# Fitting a nanobody to an exposed sheet on a head-tail adaptor protein

The site on this Actinomycetes head-tail adaptor protein posed a problem of mixed chemistry. Its strands exposed aliphatic and aromatic side chains close to aspartates, with loops and the start of the chain along the margins. A binder had to cover nonpolar surface while accommodating polar groups that are costly to take out of water.

Target sequence: MMFYGESVVVRTAGTVTDPYSGQAVPSWDATPIERTVDNVLVADGGSTEPQQDARNSVDSDFDLIFQAGSVPPSAQDRVVVRGLVCEVAGRPFLWRWPGSGDDAGTVVKVKIREG

Starting nanobody (VHH) sequence: QVQLVESGGGLVQAGGSLRLSCAVSGRTYSVIDVGWFRQAPGKEREFVAGIILAFGLTYVADSAKGRFTISRDNAKNSVYLQMDSLKPEDTALYYCAAEVTLSSPKKPLSDEADYWGQGTQVTVSS

In silico complex, binder last:
Amino acid sequence: MMFYGESVVVRTAGTVTDPYSGQAVPSWDATPIERTVDNVLVADGGSTEPQQDARNSVDSDFDLIFQAGSVPPSAQDRVVVRGLVCEVAGRPFLWRWPGSGDDAGTVVKVKIREG
Amino acid sequence: QVQLVESGGGLVQAGGSLRLSCAVSGRTYSVIDVGWFRQAPGKEREFVAGIILAFGLTYVADSAKGRFTISRDNAKNSVYLQMDSLKPEDTALYYCAAEVTLSSPKKPLSDEADYWGQGTQVTVSS
Repeated sequence: MMFYGESVVVRTAGTVTDPYSGQAVPSWDATPIERTVDNVLVADGGSTEPQQDARNSVDSDFDLIFQAGSVPPSAQDRVVVRGLVCEVAGRPFLWRWPGSGDDAGTVVKVKIREG
Repeated sequence: QVQLVESGGGLVQAGGSLRLSCAVSGRTYSVIDVGWFRQAPGKEREFVAGIILAFGLTYVADSAKGRFTISRDNAKNSVYLQMDSLKPEDTALYYCAAEVTLSSPKKPLSDEADYWGQGTQVTVSS
């Protein structure tokens, strides 16, 4: 049976009031905002061999692809993948079909968080 | 490892139809996307159509849009290219390709896909 998508949980830091500035700032000590995203393509990052075009590429434990129309994690979010809490590595980028460049999804590389 | 076997090529008159099949075997659960490429003599290999399996999202290149349809049958681990309204310009060797690993590419189904079939010849006569 060919591959199916998986569900992941995107965690966004909650906010606290900075007592000096009075402004809301992100804090992982606050309760995170969680949302489940279904049908995410989870590719193992097991091999660390860099691609020729990406010899300075970001190492990742998983490469996640979110379909067009879903809301991918931002660079500051954490993602729970297969029960493992991960951080976004680098910036998410568009995954585009060859030729026309039509939007196929958003690629998010993640690393398992020590912890 | 993944193996891809194309079938369904042949000789057809212009305006006719063919259905190509790509049977996927081996570690099929690891296959992320499958696509069809074609190469005519003296030309570079070009992308024809692709499917991202987890999304059920398909794309057909502009040269074949409205005439070709890509689909899958998960029970048979197969991907199909239905080619209608065939033109002599569609004559080529058609390859099935699959990706199981996302390198840091900016697009699915790059011309460096992980696995390739041997190809099936499609010849469209006037």

All structures and binding outcomes here came from computation, not experiment. Residues are numbered sequentially along each chain, without an antibody numbering scheme. Each mutant was built on and compared with the best design so far, called the baseline.

## F55→W and E112→D

In the mutant with F55→W and E112→D, predicted recognition of the target improved over the starting design. In CDR2, F55 had rested against target L41, I65, F66 and Q67. Tryptophan kept those contacts, reached target W95 and hydrogen-bonded to the backbone of target N39. Its larger ring and NH donor plausibly suited a nonpolar patch edged by backbone.

Binder position 112, in CDR3, made no steady contact in either form. Elsewhere, binder A54 traded target L41 for Y4, and binder T101 gained contact with target F3 and a backbone hydrogen bond with target D44. The contacts pointed to W55, though neither edit was tested alone. Both were carried forward.

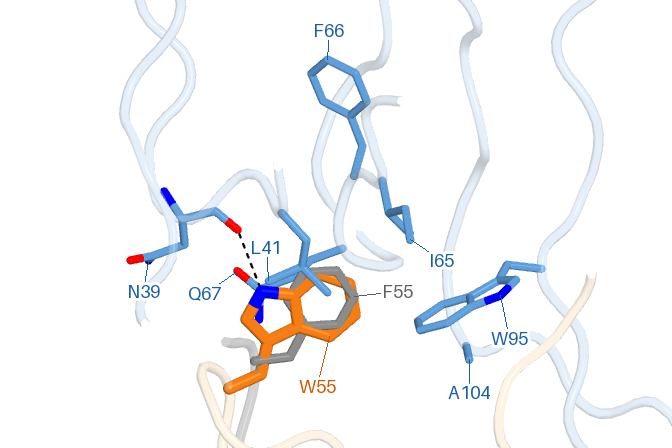
F55→W beside target N39, L41, I65 and W95, with the old side chain gray, the new one orange and target residues blue. These views use one predicted model apiece and draw its polar contacts as dashes; the discussion ignores those that don't recur across predictions.

## T28→S and P105→E

Carrying T28→S and P105→E, the binder was predicted to bind less well than the baseline. In CDR3, P105 had covered target A43 and I65, whereas glutamate found no lasting partner. Position 28 in CDR1 only grazed the target's N-terminus before and after. Binder T101 lost its recent contacts, although binder L102 gained one with target W95. Replacing a rigid nonpolar ring with a flexible acid was the likelier cost. Neither edit was kept.

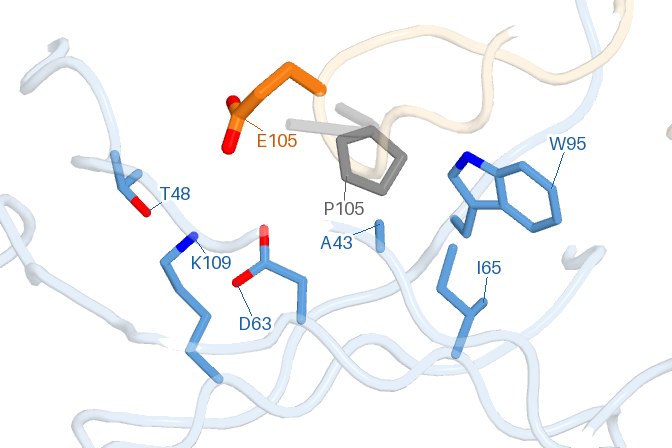
P105→E near target A43, D63, I65 and W95.

## K106→G and P108→V

What K106→G and P108→V produced was tighter predicted binding. In CDR3, K106 had only brushed target F93 and W95, while glycine formed a backbone-to-backbone hydrogen bond with target R96. Valine preserved proline's packing against target W95, R96 and W97 and also bonded to the R96 backbone.

Valine has the amide NH that proline lacks, and glycine allows unusual backbone angles, so together they may have let the loop pair with the target strand. Binder I32 and L102 gained nonpolar contacts, while binder L57 lost target A104 and binder T101 lost target F3 and D44. Both edits entered the baseline.

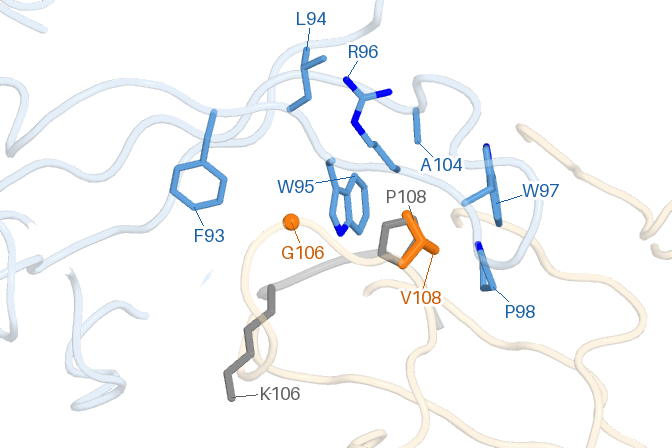
P108→V and K106→G alongside target W95, R96 and W97.

## Y29→S and V108→P

Versus the baseline, the mutant with Y29→S and V108→P was predicted to bind far worse. The restored proline still lay against target W95, R96 and W97, but its backbone bond to R96 was gone. Binder I32 and A54 also lost packing. In CDR1, position 29 skimmed target M1, M2 and F3 with either side chain. This supported a role for the NH at binder position 108, although losing the tyrosine may also have mattered. The baseline stood.

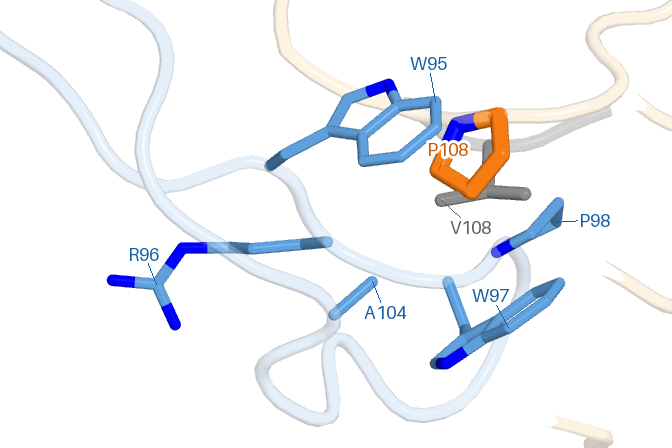
V108→P beside target W95, R96, W97 and P98.

## I51→L and L53→R

With I51→L and L53→R made in CDR2, the computed outcome was a steep decline in binding. Binder L53 had packed against target M2, but arginine merely grazed target F3. Binder position 51 stayed at the fringe of target W97. A charged group was probably a poor replacement for leucine beside methionine, though this small change in contacts did not fully explain so large a drop. Both edits were dropped.

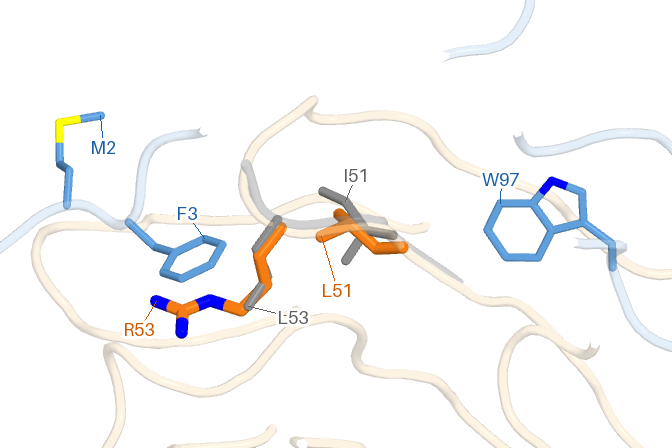
L53→R and I51→L with target M2, F3 and W97.

## I32→L and V108→R

The edits I32→L and V108→R loosened the binder's predicted hold. Arginine hydrogen-bonded to the backbone of target W97 and touched P98, but gave up valine's packing, and neither it nor binder G106 paired with target R96. In CDR1, the leucine contacted target A43 and I65, where isoleucine had met F3 and W95. The new contacts apparently did not repay the lost backbone pairing, and the mutant was set aside.

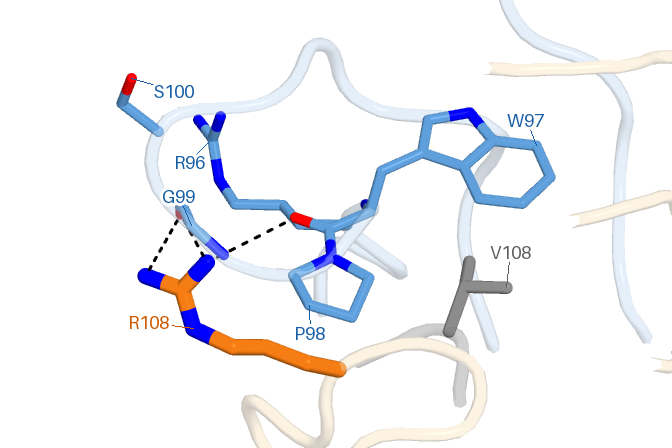
V108→R near target R96, W97 and P98, with the old binder laid onto the new pose.

## G50→R, L102→R and K107→G

In the mutant with G50→R, L102→R and K107→G, predicted recognition was far poorer than in the baseline. In CDR3, L102 had sat against target D63, I65, W95 and V107, and binder K107 had made a backbone hydrogen bond to target W95. G50, in CDR2, had lightly touched target W97.

The mutant could not be placed reliably on the target, so its contacts were unknown. Bulky, charged arginines may have crowded the interface, but no single edit could be blamed. None was kept.

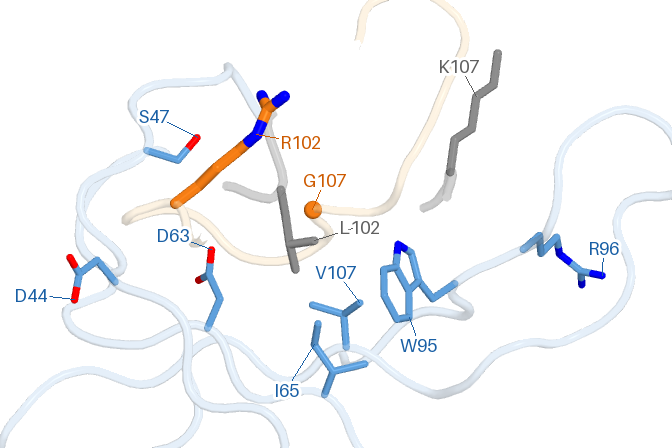
L102→R and K107→G near target D63, I65 and W95, with the mutant laid onto the earlier design's pose.

## S30→R, L102→P and K107→T

Carrying S30→R, L102→P and K107→T, the binder improved on the baseline in predicted binding. In CDR1, S30 had hardly reached target F3, whereas arginine formed a salt bridge with target D44. Proline retained leucine's contacts with target D63, I65, W95 and V107, perhaps while stiffening CDR3. Threonine exchanged the backbone bond to target W95 for packing against target P98.

Binder V24, L53 and V79 also gathered around target M1. Charge pairing, loop rigidity and methionine burial could each have contributed. All three edits were carried forward.

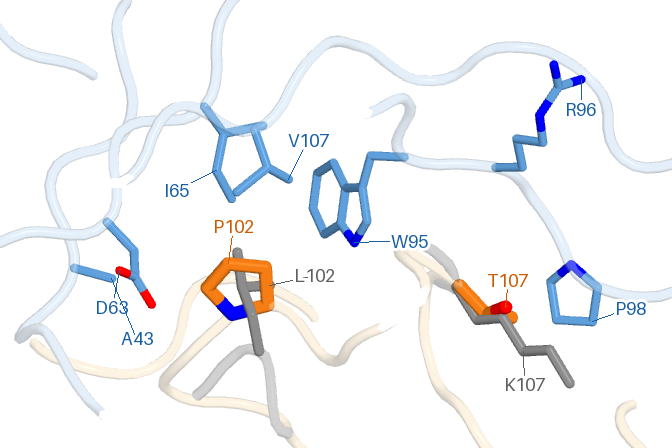
L102→P and K107→T among target D63, I65, W95, P98 and V107.

## D33→E, S104→A and G106→D

Together, D33→E, S104→A and G106→D produced much weaker modelled binding. In CDR1, the longer E33 packed against target W95, which aspartate had only brushed. In CDR3, position 104 moved its faint contact from target T48 to F93, and binder D106 kept the backbone bond with target R96. These local contacts did not explain the loss. Farther away, binder V24, L53 and V79 released target M1, and replacing glycine may have strained the loop. The edits were discarded.

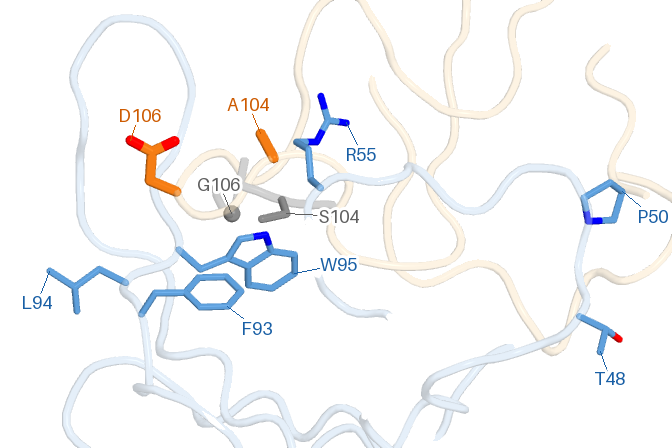
G106→D and S104→A near target T48, F93 and W95.

## I32→L, S104→K and L109→Y

Against the baseline, the mutant with I32→L, S104→K and L109→Y was expected to bind far worse. Binder residue 32 left target W95 for F3, L41, A43 and I65. In CDR3, K104 only grazed target E49, and binder Y109 lost leucine's slight touch on target P98. Target M1 also lost contact with binder V24, L53 and N77.

As in the earlier I32→L mutant, leucine abandoned target W95, suggesting that side-chain branching mattered here, though other edits accompanied it each time. The baseline was retained.

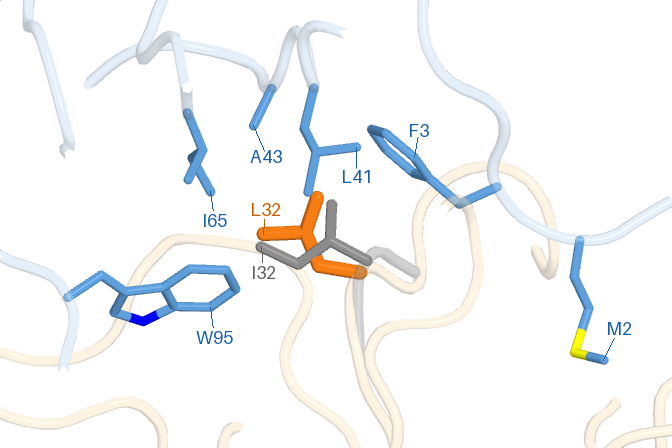
I32→L amid target F3, L41, A43, I65 and W95.

## Y29→W and D33→G

When Y29→W and D33→G were made in CDR1, predicted binding declined. Tryptophan, like tyrosine, only skirted the target's first residues, so its extra surface bought no firm packing. Glycine removed a marginal contact with target W95, and binder V24, L53 and V79 came away from target M1. A change in CDR1 shape or flexibility was a possible cause. Neither edit was adopted.

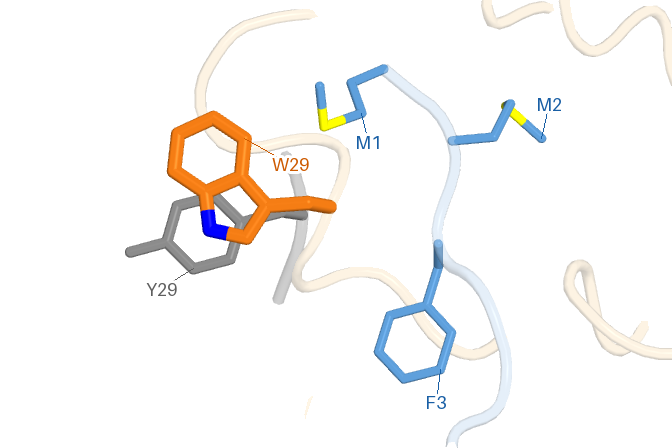
Y29→W next to target M1, M2 and F3.

## T28→V and L57→Y

The computed effect of T28→V and L57→Y was a looser hold on the target. In this baseline, binder T28 packed against target M1 and hydrogen-bonded to its backbone through both main chain and side chain. Valine, similar in shape but without a hydroxyl, kept only the packing, and binder V79 lost M1. In CDR2, tyrosine gained a hydrogen bond to target Q67 but gave up leucine's contact with target W97. Either exchange could have been costly, and both were left behind.

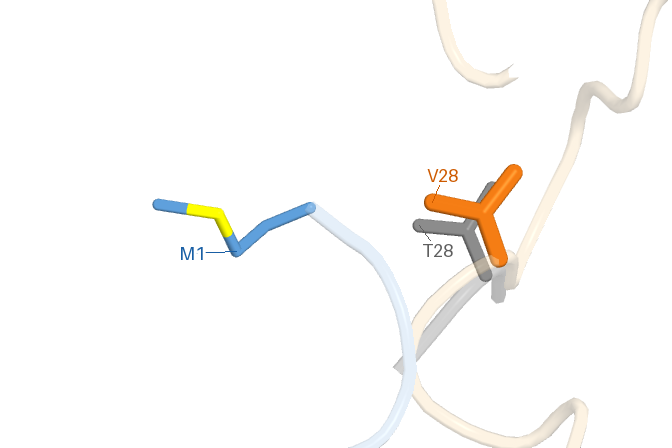
T28→V beside target M1.

## A54→M and T107→D

In the mutant with A54→M and T107→D, modelled recognition was far poorer. In CDR2, methionine extended alanine's contacts with target F3 and Y4 to G5, V40 and L41. Binder I32 also gained target L41, but binder W55 lost it, suggesting competition for the same space. In CDR3, aspartate surrendered threonine's packing on target P98 and scarcely met target W95 and R96. The baseline remained unchanged.

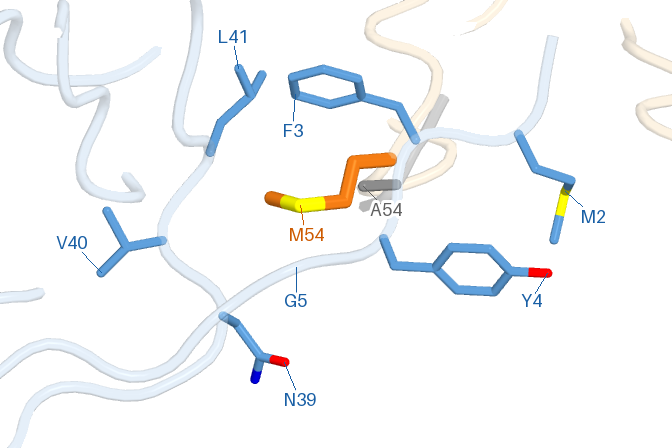
A54→M against target F3, Y4, G5, V40 and L41.

## T101→D and S103→D

Carrying T101→D and S103→D in CDR3, the binder was impaired in predicted binding. T101 had lain at the edge of target A43, D44 and D63, and aspartate stayed near the two acids, where repulsion was plausible. Binder position 103 lost a glancing contact with target F93. Packing around target M1 also loosened, with binder V24 shifting to target M2. These edits were not retained.

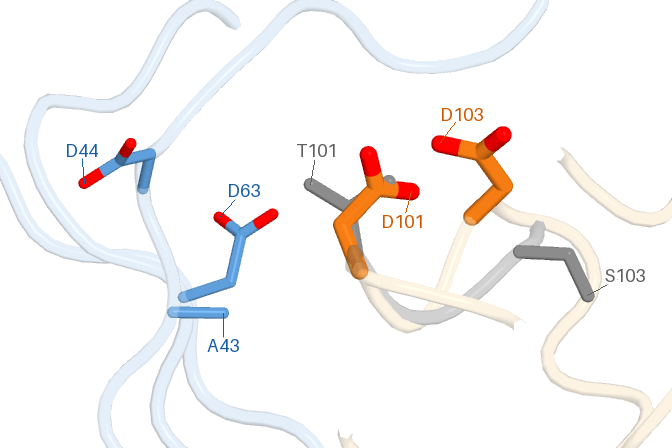
T101→D and S103→D with target A43, D44 and D63.

## I51→Y, A54→M and P102→Y

What I51→Y, A54→M and P102→Y produced was much weaker predicted binding. Binder Y51 remained peripheral to target W97. Binder M54 again spread onto target L41 as binder W55 lost it. At binder position 102, tyrosine kept target I65 and W95 but lost D63 and V107, perhaps being too large for the space proline filled. At target M1, binder N74 gained contacts while T28 and V79 lost some. The repeated loss at binder W55 strengthened the case for crowding by methionine without isolating it. No edit was carried forward.

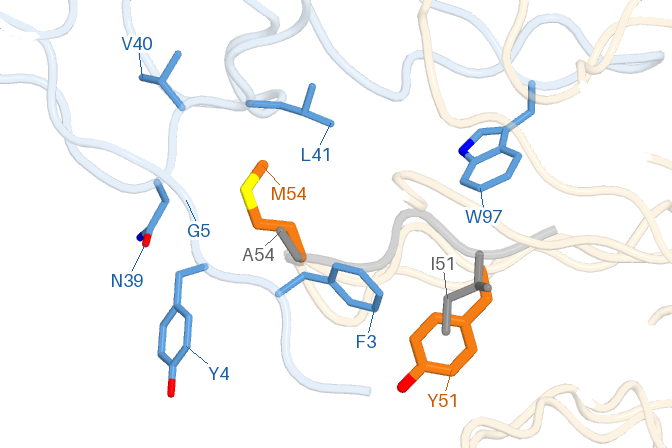
A54→M and I51→Y with target F3, Y4, L41 and W97.

## T28→D and P102→K

Versus the baseline, the mutant with T28→D and P102→K was predicted to bind far worse. Aspartate lost all of threonine's contacts with target M1. Lysine touched target I65 and W95 but lost V107 and, despite its opposite charge, D63. The binder shifted on the target, its R30 parted from target D44, and its V24 and L53 left target M1. Neither new charge appeared to find a partner, and both edits were rejected.

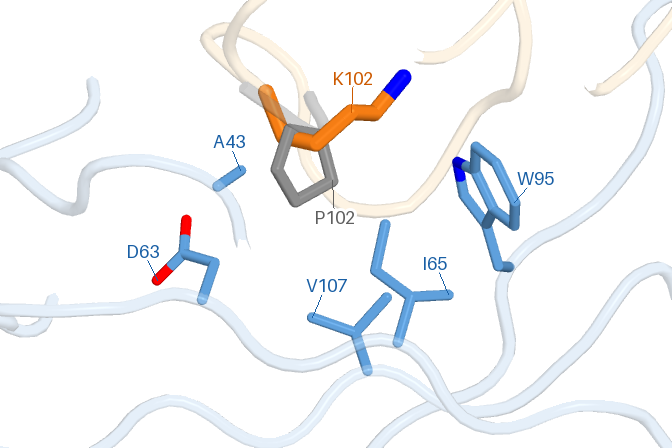
P102→K near target D63, I65, W95 and V107.

## The design with S30→R, F55→W, L102→P, K106→G, K107→T, P108→V and E112→D

The best design overall was the baseline established by the eighth mutant. It was predicted to bind far better than the starting nanobody, and its interface was modelled with confidence.

Final sequence: QVQLVESGGGLVQAGGSLRLSCAVSGRTYRVIDVGWFRQAPGKEREFVAGIILAWGLTYVADSAKGRFTISRDNAKNSVYLQMDSLKPEDTALYYCAAEVTPSSPGTVLSDDADYWGQGTQVTVSS

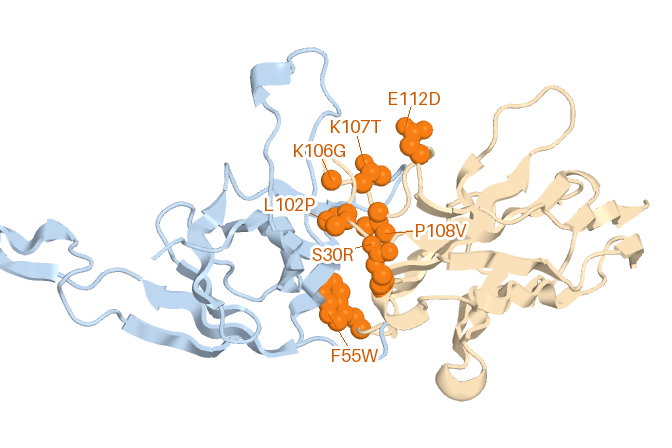
The whole final complex, with the target pale blue, the binder pale orange and side chains that differ from the start as orange spheres.

Because edits always came in groups, the preferences at single positions remained inferences. The predictions favored nonpolar cover for target L41, I65, W95 and W97. On the binder, that meant tryptophan at 55, a small alanine at 54, isoleucine at 32 and proline or leucine at 102, supported by F47, I52, L57 and Y59. They also favored backbone pairing with target R96 through binder G106 and V108, with binder T107 resting on target P98. At the margins, binder R30 answered target D44, while the nonpolar V24, L53 and V79 and the hydrogen-bonding T28 and N77 held target M1.

The predictions disfavored mutants with charged or aromatic residues at binder position 102, proline or arginine at 108, methionine at 54, leucine at 32 or arginine at 53. The same went for replacing binder T28 or adding acids to the CDR3 stretch from 101 to 107. Larger side chains were best avoided wherever their new contacts came at the expense of existing packing or backbone pairing.